Biochemist: Which surface of small ribosomal subunit protein eS6 does this 85-residue minibinder cover?

The target: MAEFKVVVADPETGETFQREVDGQDANRFLGRELGDEIGGDAVGLPEHTIELTGGSDETGRPMREDVSGTRLKELLLEGGVGFEPSREGERKRITVRGREIDDDVAQINASVVDGDGDVAAALGEGDADGDEADE

The starting binder: SEAERMWRLIRRLSEALESEEEKERDARAAGLDDDEAEIYFILLDIVRRNPRNPEGSVIMLQGFLKQVEKFDPGLREKIERAAAR

Folding the sequences together gives this model.
């Protein structure tokens, strides 16, 4: 079962909002890629469109647009090939992941690219303050 | 604090988005070899793809820098110095 923390940026205000999505809402992200635009209904913004701009998995592997699919890409950093030839227990890997969202992704960054209405109001972030744009 | 360190890093990375030539020059001036420079360019990419989403950038940077730190603690510091130029 996929669960994501989606960080949604509103470029009009410069504010960001975090939404935890799971179940049916999370399924709308599966198979999408960085750069895709999707309806914002999965994050509570049915009147808006969001663009997927980034993401990471639970181990901190960032998604990269230039890596296809859901594969992992290892960056080969051997520490100057000739200075530590046989430290087996200290060998670590730095890894990034592909641009396609799967259920191993933990965080997705998105940006509102189109839509009607105040993003904060739609998400309920300002609904309790009774702000009535009557000004 | 760690949050202030990350915000400062994001600001410096944003300022380094002038050109491909400038980022390569910065990497060489910081003494990064080709593999180390690739790590630096990934940091730049994280910030560049999320220009109006600093909270999202912080989360991605923190996760990626933990990998770098586990790989080689000195490398993280070297990369951060390159970003701060």
């Amino acid at each position: 079962m996929a669960e994501f923390k989606v960080v949604v940026a509103d470029p009009e205000t410069g504010e960001t909002f975090q939404r935890e999505v799971d179940g049916q809402d999370a399924n709308r992200f599966l198979g999408r890629e960085l750069g895709d635009e999707i309806g914002g209904d999965a994050v509570g913004l049915p009147e808006h469109t969001i663009e997927l701009t980034g993401g990471s998995d639970e181990t901190g592997r960032p998604m990269r647009e230039d890596v296809s699919g859901t594969r992992l890409k290892e960056l080969l950093l051997e520490g100057g090939v000739g200075f530590e030839p046989s430290r087996e227990g200290e060998r670590k890997r730095i890894t990034v992941r592909g641009r396609e969202i799967d259920d191993d992704v933990a965080q997705i960054n998105a940006s509102v690219v189109d839509g009607d209405g105040d993003v904060a109001a739609a998400l309920g972030e300002g609904d309790a303050d009774g702000d009535e744009a009557d000004e | 604090s760690e949050a202030e360190r990350m915000w400062r890093l994001i600001r410096r990375l944003s300022e380094a988005l002038e050109s491909e030539e400038e980022k390569e020059r910065d990497a060489r001036a910081a003494g990064l070899d080709d593999d180390e420079a690739e790590i630096y360019f990934i940091l730049l990419d994280i910030v560049r793809r999320n220009p109006r989403n600093p909270e999202g950038s912080v989360i991605m940077l923190q996760g990626f820098l933990k990998q770098v730190e586990k790989f080689d603690p000195g490398l993280r510091e070297k990369i951060e110095r390159a970003a701060a130029r």

Structural biologist: A stretch of strands and neighbouring loops, met by the binder's third and fourth helices and the loop between them. All structures and binding outcomes here are computed; none is measured.

Biochemist: What do the binder mutations M60F and Q67E do?

Structural biologist: They are predicted to weaken binding greatly. In helix 4, Met60 lies over target Gly54, Gly55 and Pro62, while Gln67 hydrogen-bonds to the backbone of target Gly60 and Thr95. The mutant cannot be placed reliably, but a rigid ring may fit poorly, and glutamate cannot donate hydrogen bonds.

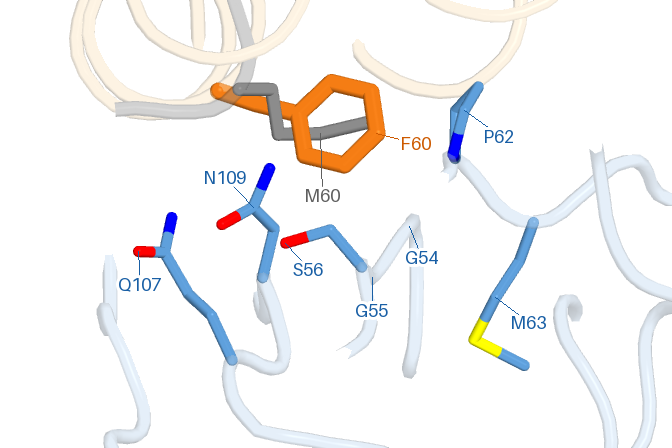
M60F near target Gly54, Gly55 and Pro62, with old side chains gray, new ones orange and target residues blue. Each close-up shows one of several predicted models, with close polar atoms joined by dashes; the text goes by what most predictions agree on, which may be fewer bonds.

Biochemist: And D35E with R49T, in helix 3?

Structural biologist: Predicted binding weakens sharply. Asp35 rests against target Leu77, and Arg49 forms a salt bridge with target Glu65. The mutant's position is uncertain, though threonine lacks the charge and reach for that bridge.

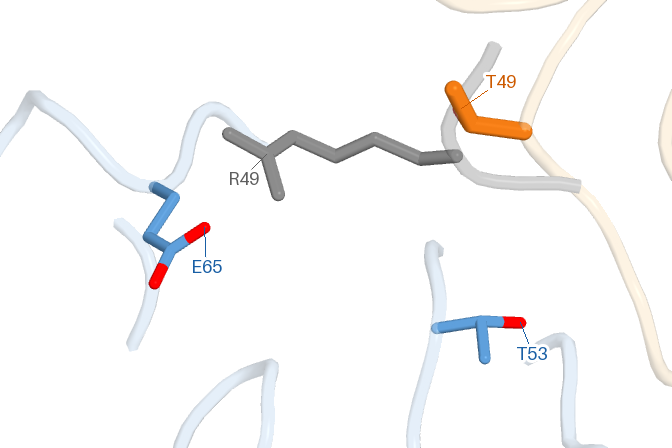
R49T near target Thr53 and Glu65, with the mutant overlaid on the earlier pose.

Biochemist: What about D45E and N53W?

Structural biologist: These are also predicted to weaken binding greatly. Asp45 pairs with target Arg64, and loop residue Asn53 hydrogen-bonds to target Val7's backbone. No dependable arrangement emerges; tryptophan may be too bulky there.

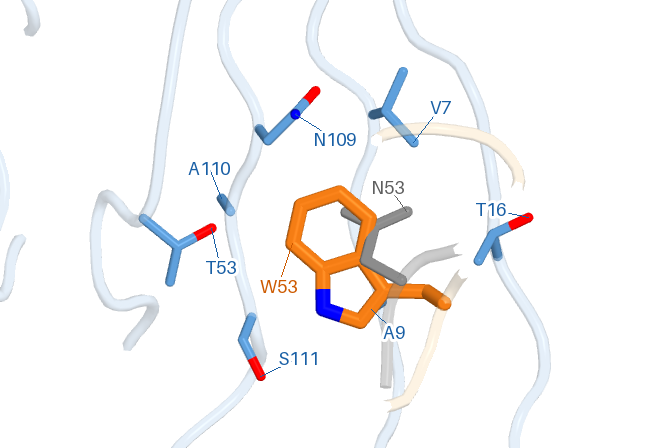
N53W near target Val7, Ala9 and Asn109.

Biochemist: F71E with D72I, where helix 4 ends?

Structural biologist: The pair is predicted to strengthen binding and becomes the running best. Phe71 covered target Leu77, Lys92 and Ile94. Glu71 retains Ile94, while Ile72 takes over that whole patch, which Asp72 did not engage. Isoleucine plausibly suits these hydrocarbon surfaces, including the lysine's stem.

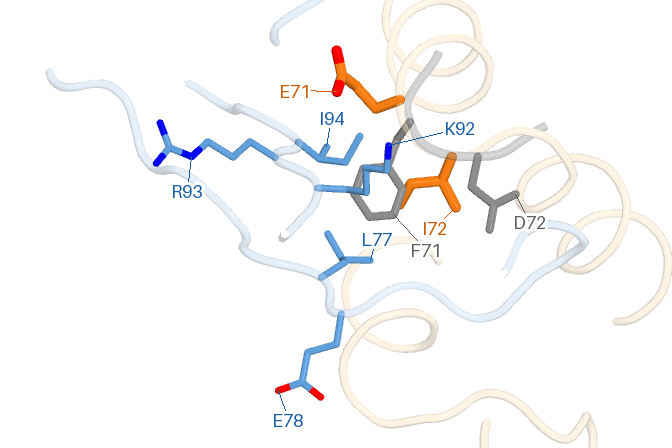
F71E and D72I beside target Leu77, Lys92 and Ile94.

Biochemist: On that background, G63Y and Q67T?

Structural biologist: Binding is predicted to weaken substantially. Tyr63 meets target Gly60, which Gly63 only grazed, but Thr67 loses glutamine's hydrogen bond to target Thr95 and most contact with Ile94. It is probably too short, though tyrosine's bulk could also matter.

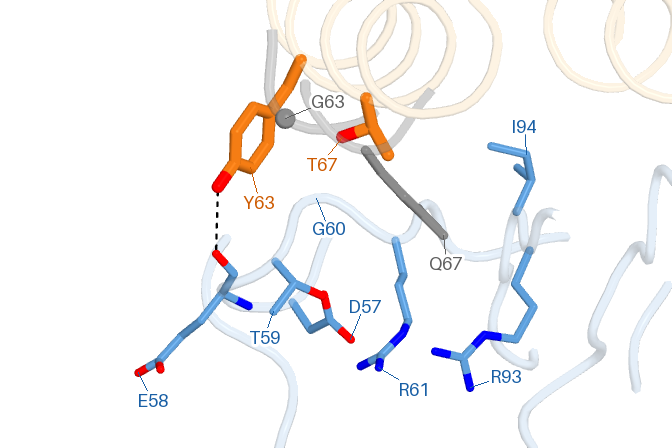
Q67T and G63Y near target Thr59, Gly60 and Ile94.

Biochemist: How do D35F and Q67G fare?

Structural biologist: They weaken predicted binding. Phe35 extends beyond target Leu77 to Leu75, Leu76, Lys92 and Ile94, but binder Ile72 loses Leu77. Gly67 gives up the bond to target Thr95, and binder Asn50 its bond to target Asn109. The added coverage apparently does not compensate.

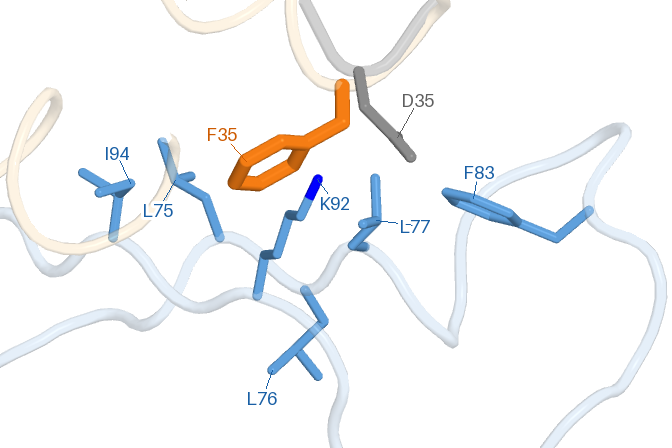
D35F near target Leu75, Leu77 and Ile94, with the old binder overlaid on the new pose.

Biochemist: G56I together with I72A?

Structural biologist: The prediction is weaker binding. Gly56, in helix 4, makes backbone hydrogen bonds with target Gln107 and Asn109. Ile56 trades these for contacts with target Val7, Ala9, Thr16 and Asn109, and the nearby binder loop changes partners, suggesting crowding. Ala72 scarcely reaches target Leu77 and Ile94.

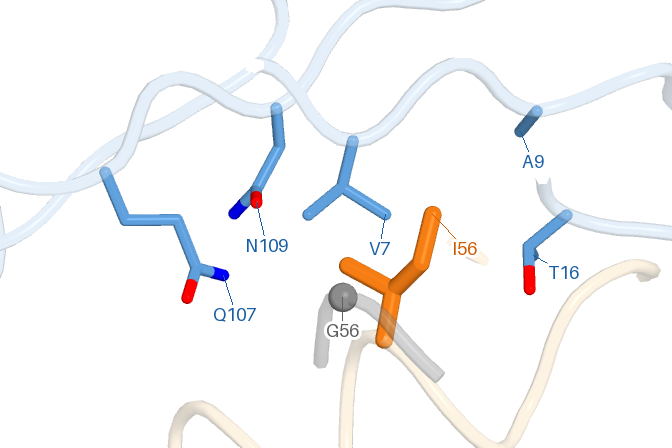
G56I among target Val7, Ala9, Thr16 and Asn109.

Biochemist: What comes of E36Q and F64V?

Structural biologist: They are expected to weaken binding. Neither residue at position 36 engages the target consistently. Phe64, in helix 4, spans target Pro62 and Ile94, whereas valine reaches only Pro62, probably leaving a hydrophobic gap.

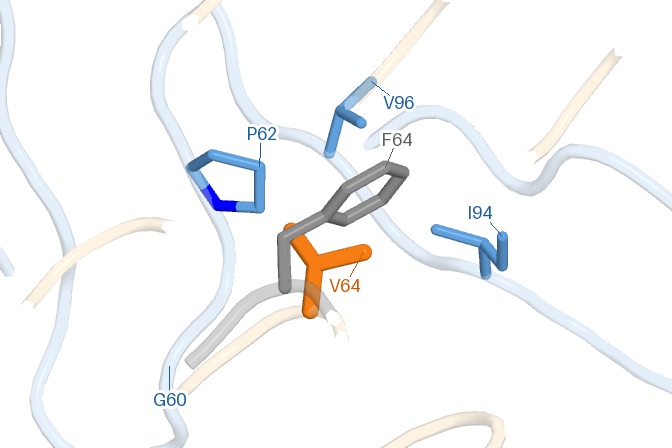
F64V near target Pro62 and Ile94.

Biochemist: And R48K with R52H?

Structural biologist: Predicted binding strengthens, so both join the running best. Position 48 makes no lasting target contact either way, and in the loop His52 leans on target Pro11 as arginine did. The contacts leave the gain unexplained.

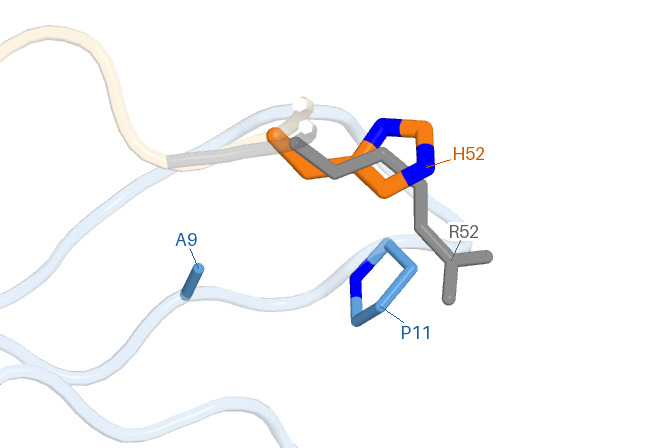
R52H beside target Ala9 and Pro11.

Biochemist: E36K and E71Q?

Structural biologist: This mutant is predicted to weaken binding. Glu36 only skimmed a target loop, while Lys36 hydrogen-bonds to target Glu78's backbone. Gln71 keeps target Ile94 and adds Arg93. Removing acids near a basic strand might hurt, but the contacts show no clear cause.

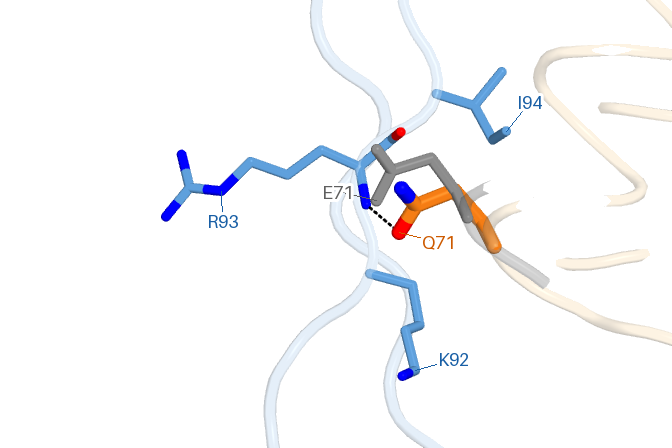
E71Q near target Lys92, Arg93 and Ile94.

Biochemist: Suppose D35F is paired with R49S?

Structural biologist: Then predicted binding weakens markedly. Phe35 spreads over the target's leucines but loses aspartate's hydrogen bond to the Glu78 backbone, and Ser49 loses the bridge to target Glu65. Both Arg49 replacements accompany large losses, suggesting the bridge matters, though neither occurs alone.

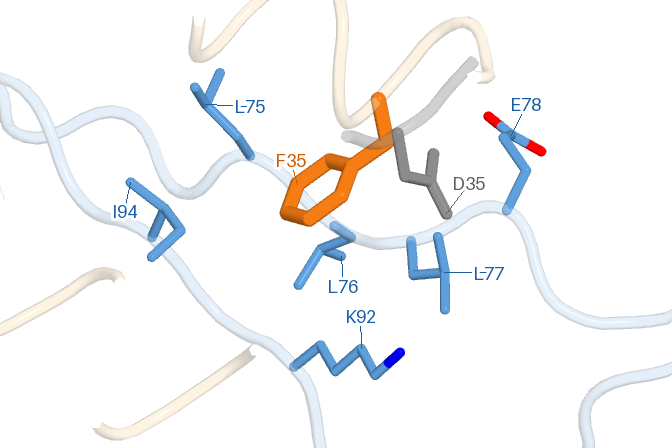
D35F beside target Leu75, Leu76, Leu77 and Ile94.

Biochemist: What about E38D and I42E, in helix 3?

Structural biologist: Together they are predicted to weaken binding. The shorter Asp38 loses target Leu75. Ile42 lay against target Arg64; Glu42 forms a salt bridge with it, while binder Asp45 loses its own. The new acid seems merely to compete for that arginine.

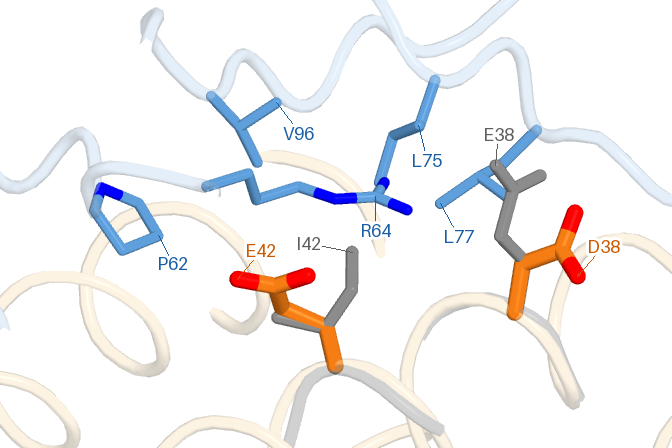
I42E and E38D near target Pro62, Arg64 and Leu75.

Biochemist: K23M and I59L?

Structural biologist: They strengthen predicted binding and are carried into the running best. Position 23, in helix 2, stays off the interface. Leu59 contacts target Gln107 as isoleucine did, and binder Gln67 regains its bond to target Gly60. Leucine generally suits helices better, but neither mutation can be credited separately.

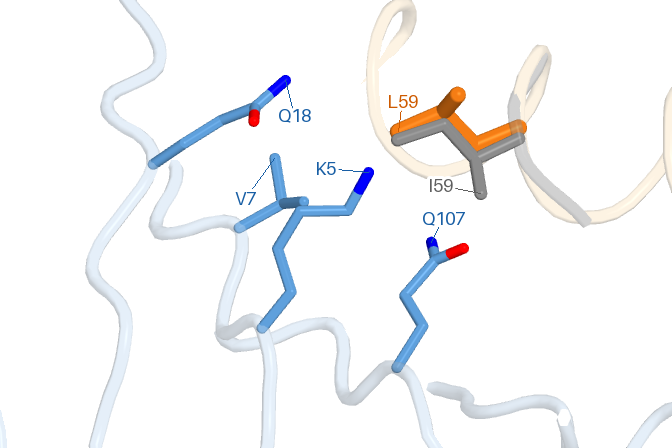
I59L near target Val7 and Gln107.

Biochemist: How about I10V with I72N?

Structural biologist: A large weakening of binding is predicted. Position 10, in helix 1, lies away from the target. Ile72 touches target Leu77 and Lys92, while polar Asn72 keeps only Lys92, plausibly uncovering the leucine.

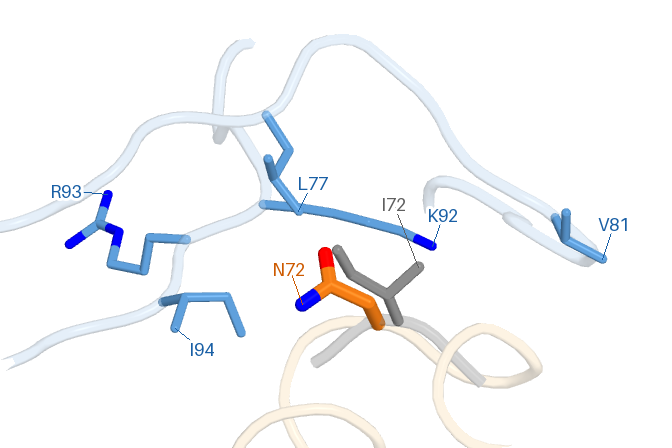
I72N near target Leu77, Lys92 and Ile94.

Biochemist: And I10V with D33S?

Structural biologist: Binding is again predicted to weaken, though less. Loop residue Asp33 brushes target Gly80, and serine loses that marginal contact, which explains little. I10V might disturb the binder's fold, so I72N cannot take all the earlier blame.

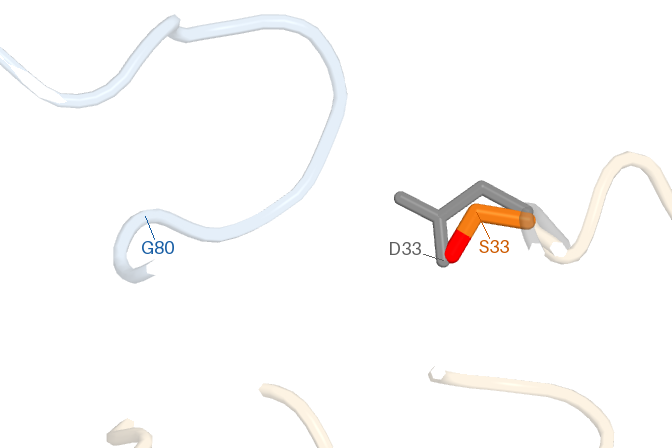
D33S near target Gly80.

Biochemist: What do N50L and F64L do?

Structural biologist: They severely weaken predicted binding. Loop residue Asn50 hydrogen-bonds to target Thr53 and Asn109, which leucine's side chain cannot do, and Leu64 may span target Pro62 and Ile94 less well than phenylalanine. With no trustworthy placement for the mutant, both explanations are tentative.

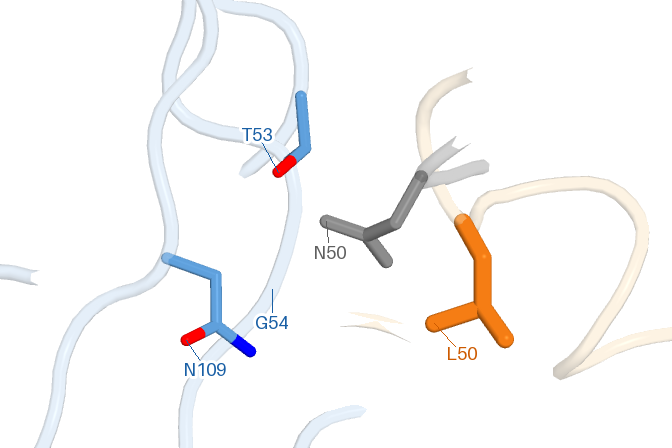
N50L near target Thr53, Gly54 and Asn109.

Biochemist: Which design comes out best overall?

Structural biologist: The one carrying K23M, R48K, R52H, I59L, F71E and D72I. It is predicted to bind far more strongly than the start, with a confidently modelled interface.

Its sequence: SEAERMWRLIRRLSEALESEEEMERDARAAGLDDDEAEIYFILLDIVKRNPHNPEGSVLMLQGFLKQVEKEIPGLREKIERAAAR

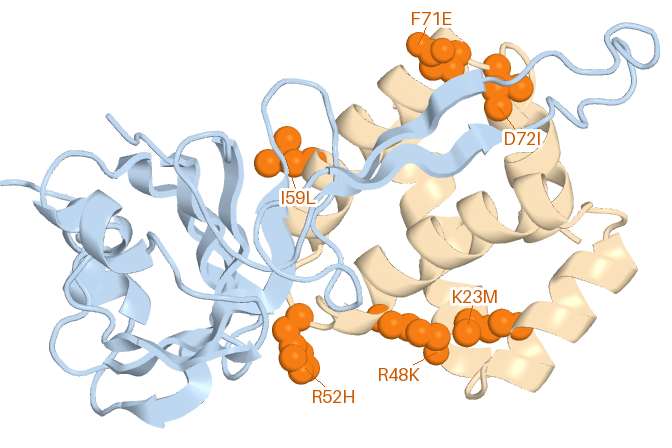
The final complex, with the target pale blue, the binder pale orange and side chains differing from the start as orange spheres.

Biochemist: So what does this target want from a binder?

Structural biologist: The mutations come in pairs, so individual preferences are inferences. The predictions favor hydrophobic cover for target Pro62, Leu77 and Ile94, supplied by binder Ile39, flexible Met60, aromatic Phe64 and branched Ile72. They favor an acid at binder position 45 facing target Arg64, with nonpolar Ile42 alongside, and arginine at 49 facing target Glu65.

They also favor amides at binder positions 50, 53 and 67, hydrogen-bonding to the target's strands, and glycine at 56, where the backbone approaches closely. They disfavor bulk at 53 and 56, phenylalanine at 35, a competing acid at 42, and smaller side chains at 49, 64, 67 and 72.